# Side-chain replacements in a nanobody against an L7Ae-family protein

## The starting design

The starting design is a 119-residue nanobody modelled against a ribosomal L7Ae/L30e/S12e/Gadd45 family protein from Proteinivorax. Every structure and effect here is computed, and none is measured. Numbering runs sequentially along each chain, without an antibody scheme.

Target: MISLLGFARKAGKLSLGSTAVEKSIKAKKAKLIIITEDASNNTKDNFYKKANSMHIPIIEKFNQKQLGNALGKSNTTVVSIVDKGFAKAILKKWEGGKYSVE

Starting binder: QVQLVESGGGLVQAGGTLKLSCAASGSILGPKWMAWYRQAPGKQRELVASIISNRYTYYADSVKGRFTISKDNAENTLYLRMNSLKPEDTAVYYCKALALTEDDLDDYWGQGTQVTVSS

A model of the two together, with the target as the first chain:
Amino acid sequence: MISLLGFARKAGKLSLGSTAVEKSIKAKKAKLIIITEDASNNTKDNFYKKANSMHIPIIEKFNQKQLGNALGKSNTTVVSIVDKGFAKAILKKWEGGKYSVE
Amino acid sequence: QVQLVESGGGLVQAGGTLKLSCAASGSILGPKWMAWYRQAPGKQRELVASIISNRYTYYADSVKGRFTISKDNAENTLYLRMNSLKPEDTAVYYCKALALTEDDLDDYWGQGTQVTVSS
């Protein structure tokens, strides 16, 4: 899954950080939101509310260290995927792992 | 194909209670966002309540405090518990899901269930 984020960034299909993600939501470009498990409750509440109102899937995955290492930007707690193809590929890997545990 | 099947509608007296169910079936990897809409005669379809990740809910002002949305992930079933029903709640209620399949990430609608609230 983390490598798909790297490919999405290289393709210019990733918004990084709270401000860029909020802009992508407002512009109706965000197709998937990923928020880190260690994001604050205030950050989670903000983005879950926005995702719900805008009909955008949101998942909790990674921590700030994992995300920062993969994307070369520390203290990143939220990203959005602005391409439906990348969003679908990431969700399929996330759902496949979830269902295989269950 | 993803199918959404609503049930639990019917005729009820004002002040009564109903529980609607929406079962999601077919080749679905997982619903990501689910909602209840309703359409009264001569009106546009309106959002009643929605839920994401079984945790973050939204309610229209007209139903807030009376209706409760919930979801059972093990059964892929969405519920709407409707308390203190009023004649103005009379409508066809529709289930909607944003769901991931092998082929797509897309919106799906049920066929609807009639709720009629009499005085």
């Amino acid at each position: 899954m983390i490598s798909l984020l790297g490919f999405a960034r290289k393709a210019g299909k990733l918004s990084l950080g709270s401000t860029a993600v909020e802009k992508s939501i407002k512009a109706k470009k965000a197709k998937l939101i990923i928020i880190t498990e260690d994001a604050s409750n205030n950050t989670k509440d903000n983005f879950y509310k926005k995702a719900n109102s805008m009909h955008i899937p949101i998942i909790e995955k990674f921590n700030q260290k994992q995300l920062g290492n993969a994307l070369g930007k520390s203290n990143t707690t939220v990203v959005s995927i602005v391409d439906k193809g990348f969003a679908k590929a990431i969700l399929k890997k996330w759902e496949g792992g979830k269902y295989s545990v269950e | 194909q993803v199918q959404l099947v609503e049930s639990g509608g019917g005729l009820v007296q004002a002040g009564g209670t109903l529980k609607l169910s929406c079962a999601a079936s077919g080749s679905i990897l997982g619903p990501k966002w689910m909602a209840w809409y309703r359409q009264a005669p001569g009106k546009q379809r309106e959002l009643v309540a929605s839920i994401i990740s079984n945790r973050y809910t939204y309610y229209a002002d007209s139903v807030k405090g009376r209706f409760t949305i919930s979801k059972d992930n093990a059964e892929n079933t969405l519920y709407l518990r409707m308390n203190s029903l009023k004649p103005e709640d009379t409508a066809v209620y529709y289930c909607k899901a944003l769901a991931l399949t092998e082929d797509d990430l897309d919106d799906y609608w049920g066929q609807g269930t009639q709720v009629t609230v009499s005085s």

The binder's W33, S50, I52 and Y56 gather around the target helix bearing Y48 and N52. Its K32 and L98 cover target P57, in a loop, while CDR3 runs along another target helix bearing K84, K88, L91 and K92. Each design below is built from the incumbent, the best so far, and compared with it.

## L29I, K32Y and E102T

The bottom line on L29I, K32Y and E102T is improved predicted binding. In CDR1, I29 shifts from target K92 to E95. Y32 keeps lysine's packing on target P57 and L91, adds W94 and E95, and trades the E95 salt bridge for a hydrogen bond. In CDR3, T102 swaps a salt bridge to target K92 for a backbone hydrogen bond. A ring plausibly suits the nonpolar patch, but no replacement can be credited alone. This design becomes the incumbent.

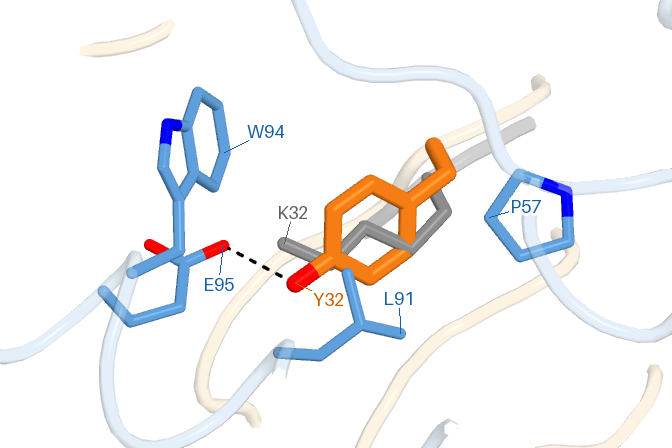
K32Y beside target P57, L91, W94 and E95, with the old side chain gray, the new one orange and target residues blue. Only one of the repeated predictions is pictured each time, with dashes for its possible hydrogen bonds; the discussion ignores those that don't recur across predictions.

## L105I

L105I makes the binder less sticky in the prediction. In CDR3, leucine packs against target K88 and L91 and makes a backbone hydrogen bond with K84. The variant cannot be placed reliably. Branching nearer the backbone may unsettle the loop in this background.

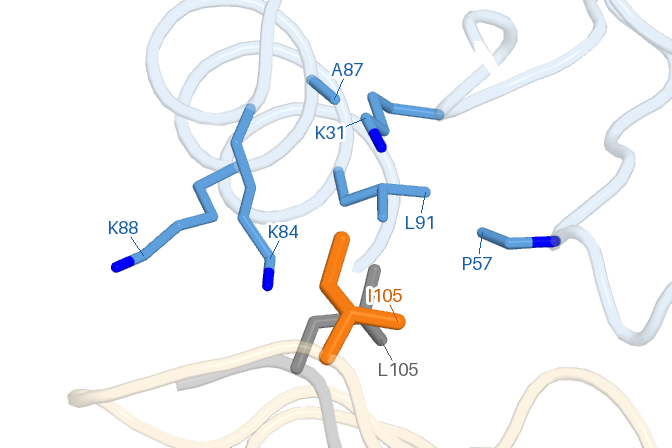
L105I near target K84, K88 and L91.

## Y32R

In the Y32R variant, the binder's predicted hold is weaker, and its position uncertain. Arginine could pair with target E95, but a flexible, charged chain probably covers target P57, L91 and W94 less well than a ring.

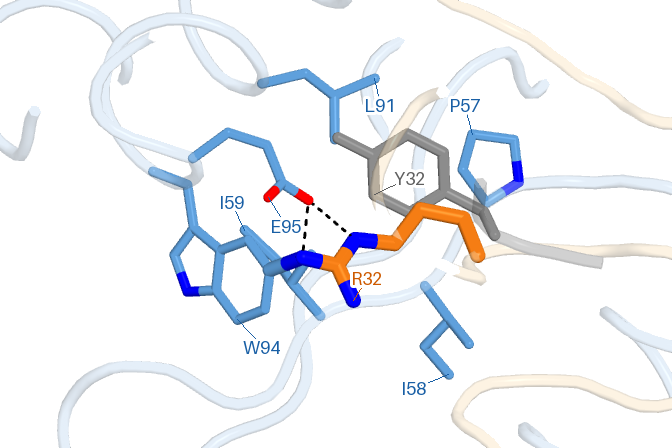
Y32R near target P57, L91, W94 and E95.

## I52Y, R55K and L105I

With I52Y, R55K and L105I in place, predicted binding is weaker than the incumbent's. In its CDR2, I52 rests on target Y48, N52 and I58, and R55 pairs with target E60 while lying near the like-charged K44. No dependable arrangement emerges for the variant, and L105I alone could account for that.

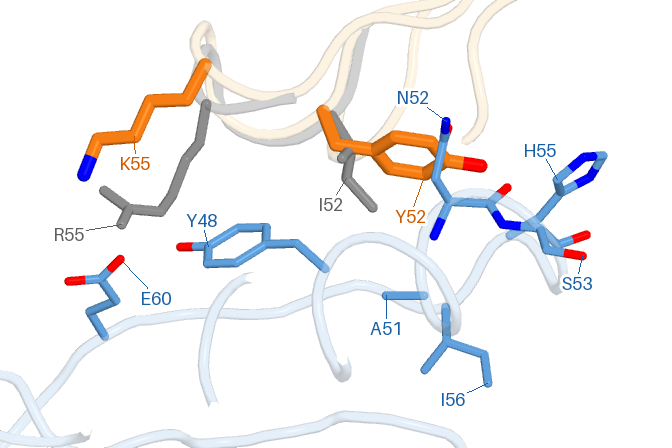
I52Y and R55K, laid onto the incumbent's pose, near target Y48, N52 and E60.

## L98I

L98I leaves predicted binding about the same. This CDR3 residue still rests on target P57 and now also meets H55. Either nonpolar shape apparently serves, and the incumbent keeps leucine.

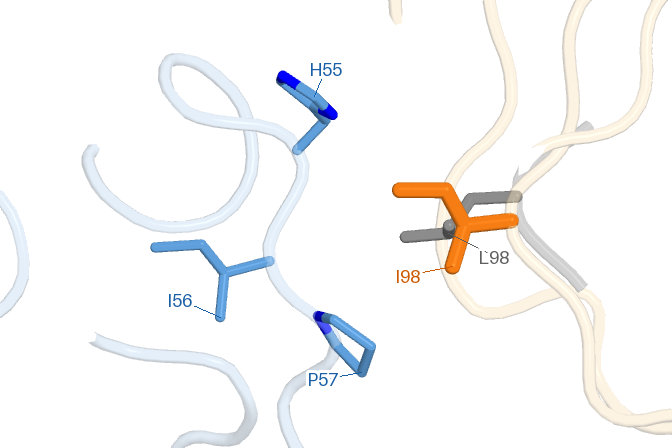
L98I beside target H55, I56 and P57.

## I29V, S53D and R55Y

Together, I29V, S53D and R55Y lower the predicted stickiness. The shorter V29 only grazes target E95. In CDR2, D53 loses serine's faint touch on target I58, and Y55 gives up the salt bridge to target E60 with no lasting contact in return. Any of these losses may contribute.

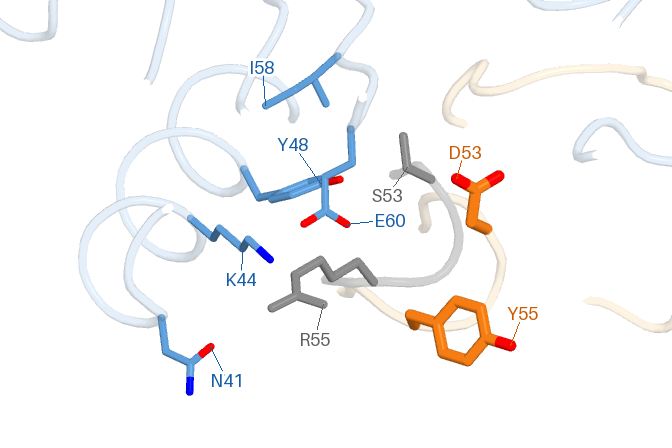
R55Y and S53D near target K44, Y48, I58 and E60.

## I52Y and L105I

In the variant with I52Y and L105I, the modelled hold is weaker. The binder again finds no reliable placement, although it retains R55. The earlier loss therefore does not require R55K, but tyrosine's own effect remains unresolved.

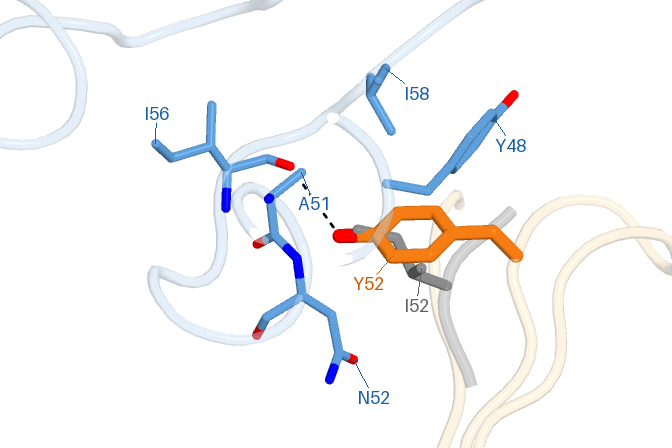
I52Y near target Y48, N52 and I58.

## I52Y and D103S

With I52Y and D103S in place, predicted binding is far weaker than the incumbent's. D103, in CDR3, normally makes a backbone hydrogen bond with target K88, and its negative charge may suit that lysine-rich helix. With no trustworthy model of the complex, the replacements cannot be separated.

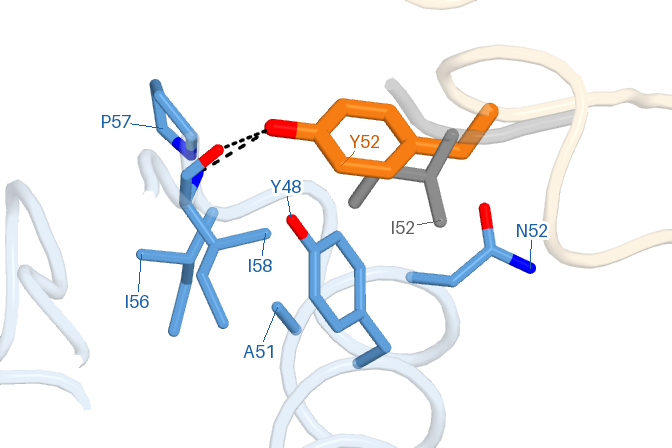
I52Y beside target Y48, P57 and I58.

## S50G, Y56F and T102I

The verdict on S50G, Y56F and T102I is much poorer predicted binding, without a settled pose. Glycine and phenylalanine remove CDR2 hydroxyls from residues that hydrogen-bond to target N52 and D45, respectively. Isoleucine alters the residue making a backbone hydrogen bond with target K92. Lost polar anchors are a plausible cause.

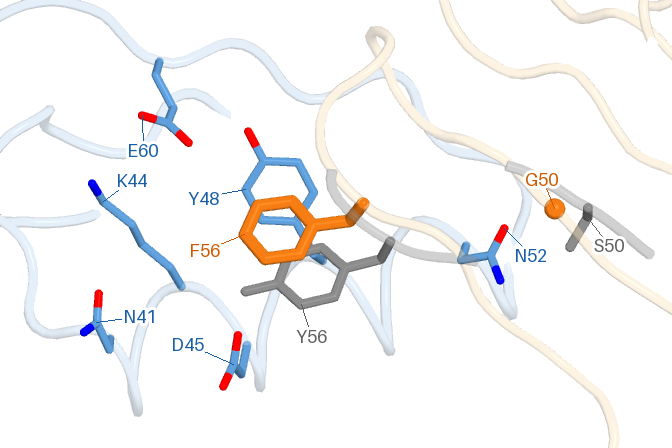
Y56F and S50G near target D45, Y48 and N52.

## S50W

S50W renders the modelled binder far less sticky, and its placement doubtful. Serine hydrogen-bonds to target N52, and a bulky indole probably cannot fit the same space.

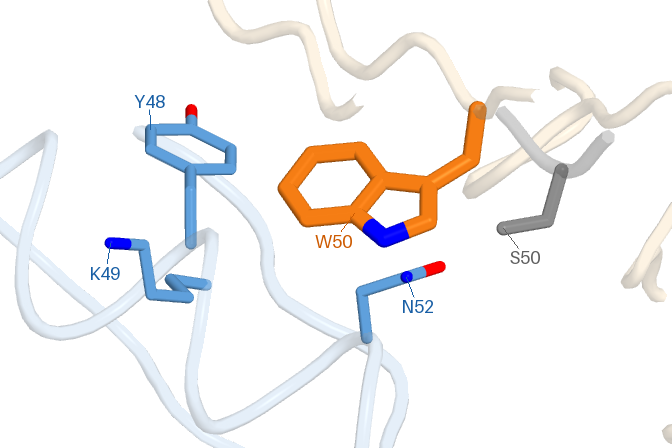
S50W near target Y48, K49 and N52.

## P31L

In the P31L variant, the predicted hold is stronger. Neither residue at this CDR1 position keeps contact with the target. Elsewhere, binder Y56 shifts its packing from target D45 to K49, and Y32 leaves target W94. The contacts do not explain the gain, though removing proline may let the loop settle differently. P31L joins the incumbent.

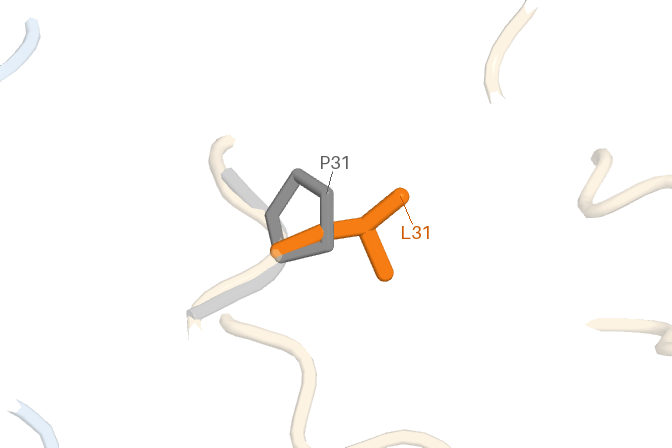
P31L, with no target residue close enough to be drawn.

## L98K, T102Q and L105Y

With L98K, T102Q and L105Y in place, expected binding falls below the incumbent's. K98 still meets target P57, and Q102 preserves the backbone hydrogen bond with target K92. Y105 reaches further than leucine, adding target K31, P57 and A87, while binder I52 loses target I58. Broader contact does not guarantee improvement, and a charge beside the target's proline may be costly.

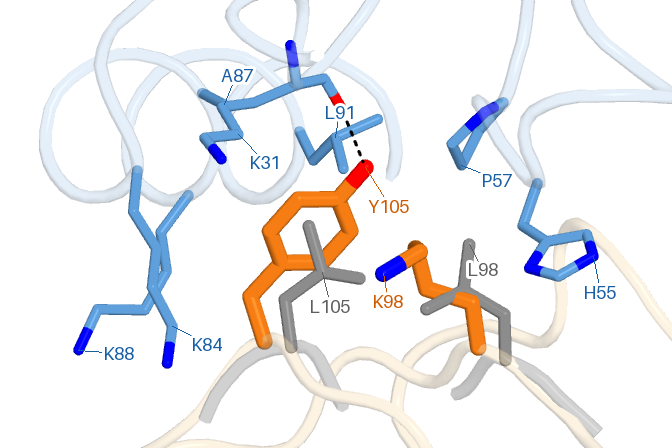
L105Y and L98K near target K31, P57, A87 and L91.

## I52Y

On its own, I52Y brings improved predicted binding. Isoleucine touches target A51, N52 and I58, whereas tyrosine packs against Y48, P57 and I58 and hydrogen-bonds to the I58 backbone. Binder W33 also resettles, exchanging its hydrogen bonds to target N52 for one to the I56 backbone and gaining Y48 and A51.

A ring with a polar tip seems suited to nonpolar side chains bordering an available backbone. Earlier designs with I52Y carried other replacements and lacked P31L, and either difference could matter. Y52 is carried forward.

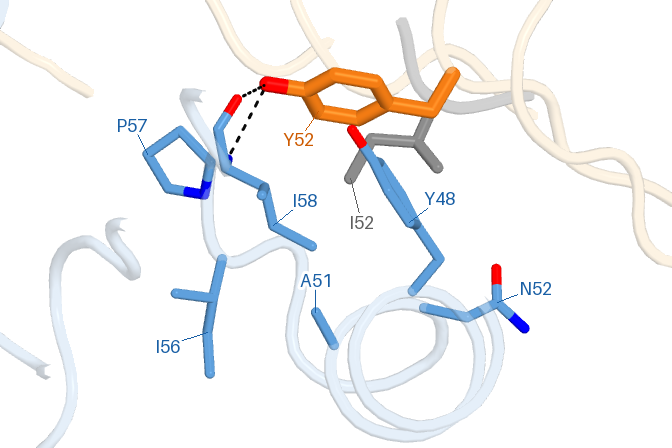
I52Y among target Y48, A51, P57 and I58.

## W33H

W33H makes the binder far less sticky in the model. Histidine hydrogen-bonds to target A51, N52 and I56 but loses tryptophan's packing on Y48. Binder Y52 also leaves target P57, and R55 loses its salt bridge to target E60. The large CDR1 ring probably supports its neighbours in a way that extra hydrogen bonds cannot replace.

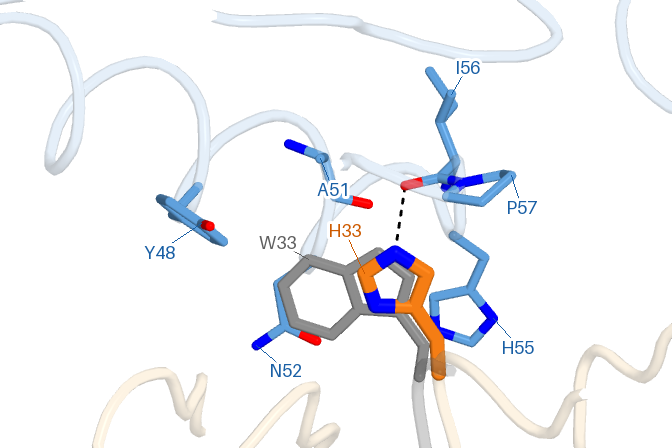
W33H among target Y48, A51, N52 and I56.

## W33V, Y52W and D107Y

In the variant with W33V, Y52W and D107Y, the predicted hold is much weaker. V33 reaches only target H55 and P57. W52 covers target Y48, A51, N52 and I58 but lacks tyrosine's backbone hydrogen bond. In CDR3, Y107 stays against target H55, as aspartate does. Shrinking position 33 is again suspect, though not isolated here.

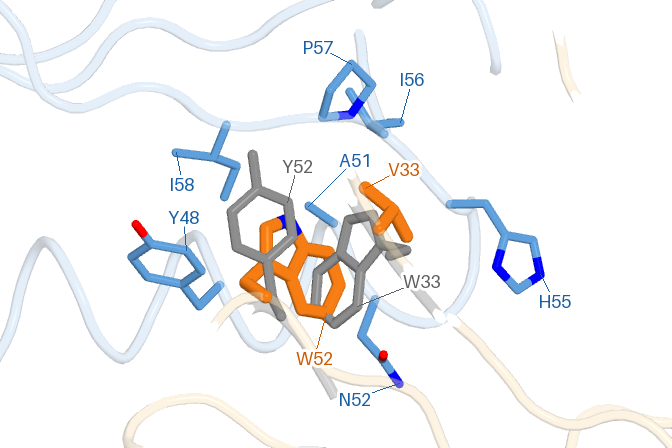
Y52W and W33V near target Y48, H55, P57 and I58.

## R55K and L105I

With R55K and L105I in place, predicted binding is stronger than the incumbent's. Lysine gives up a salt bridge to target D45, keeps the one to E60, and packs against Y48 and E60. I105 leaves target K84, K88 and L91 for P57. Both are carried forward, with the credit undivided.

The combination of I52Y, R55K and L105I loses ground on the earlier P31 background, yet prevails with L31. A replacement's value apparently depends on the rest of the binder.

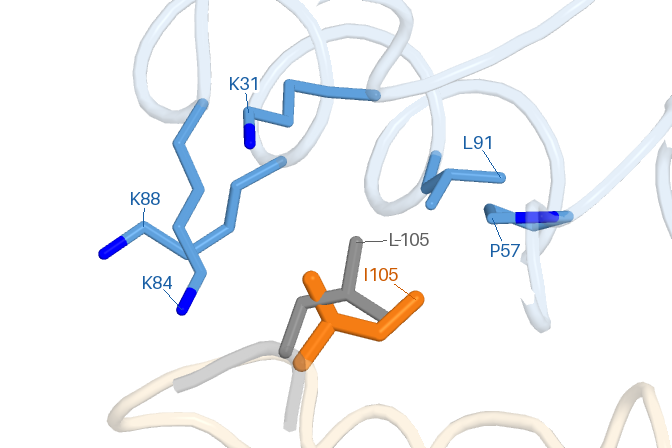
L105I near target P57, K84, K88 and L91.

## I29W and Y58F

The result of I29W and Y58F is much poorer predicted binding. W29 merely brushes target K92, E95 and G96, where isoleucine packs on E95. At the end of CDR2, F58 goes from tyrosine's slight contact with target N52 to packing on Y48, K49 and N52. Binder W33 meanwhile loses its packing on target Y48, A51 and N52, which may explain the decline.

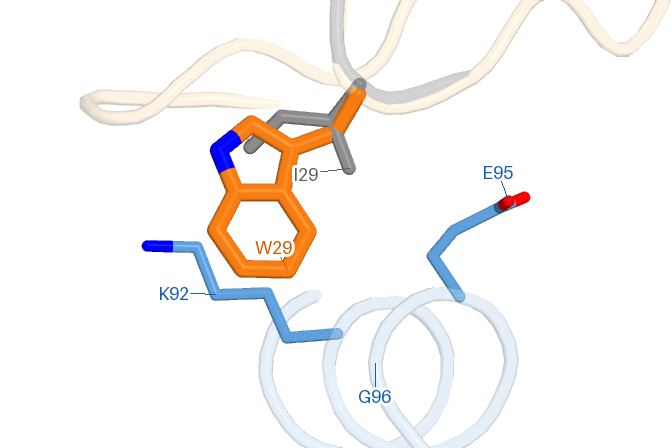
I29W near target K92, E95 and G96.

## Y56F, L98I and L100K

Y56F, L98I and L100K leave the binder far less sticky by prediction, with no credible placement. Y56 lies against target Y48, K49 and N52, and CDR3's L100 against target L91 and K92. L98I is tolerated alone earlier, so suspicion falls on the lost hydroxyl or on the new positive charge beside a target lysine.

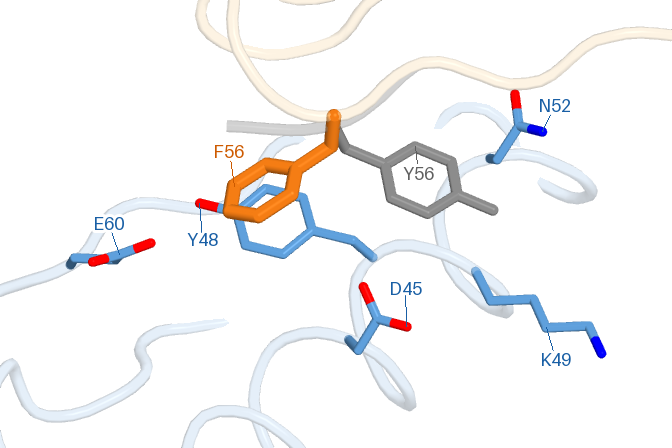
Y56F, laid onto the incumbent's pose, near target Y48, K49 and N52.

## Y52I

In the Y52I variant, the computed hold is much weaker. Isoleucine retains only target Y48, losing P57, I58 and the backbone hydrogen bond. Binder W33 also loses target Y48, A51 and its bond to I56. This reversal suggests that the two aromatic residues work together.

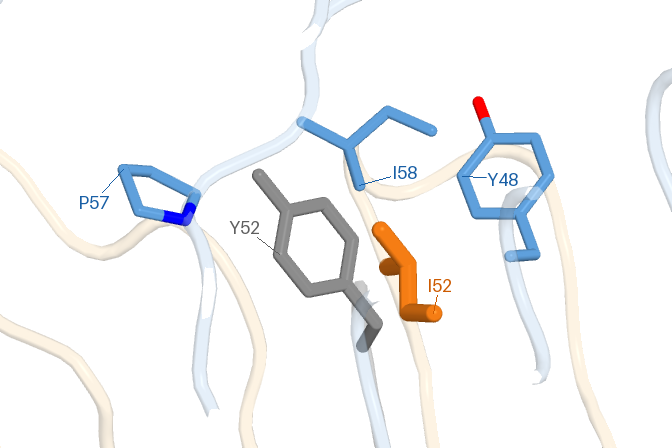
Y52I near target Y48, P57 and I58.

## What the target wants

The best design carries L29I, P31L, K32Y, I52Y, R55K, E102T and L105I. Its predicted binding is far better than the starting design's, and its interface is modelled with confidence.

Final binder: QVQLVESGGGLVQAGGTLKLSCAASGSIIGLYWMAWYRQAPGKQRELVASIYSNKYTYYADSVKGRFTISKDNAENTLYLRMNSLKPEDTAVYYCKALALTTDDIDDYWGQGTQVTVSS

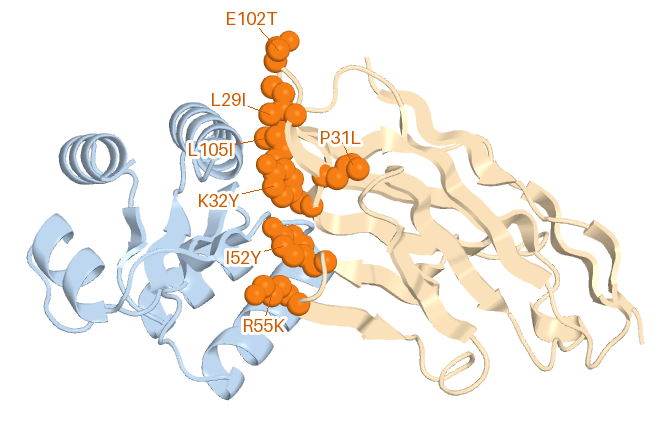
The final complex, with the target pale blue, the binder pale orange and side chains that differ from the start as orange spheres.

The predictions favor an aromatic core. Binder W33 and Y52 cover the target from Y48 to I58 and hydrogen-bond to its backbone, while Y32 covers target P57 and L91 and bonds to E95. Around them, the favored binder has a small polar S50 facing target N52, Y56 along that helix, and a positive residue at 55 facing target E60. Nonpolar residues at binder 98 and 105 meet target P57, and L100 meets target L91. Binder T102, D103 and D104 line the lysine-rich helix, and leucine is preferred to proline at binder 31.

The predictions argue against shrinking binder 33, returning 52 to isoleucine, putting tryptophan at 50 or putting arginine at 32. More tentatively, they disfavor lysine at binder 98 or 100, phenylalanine at 56 and tryptophan at 29, all tried only in combination.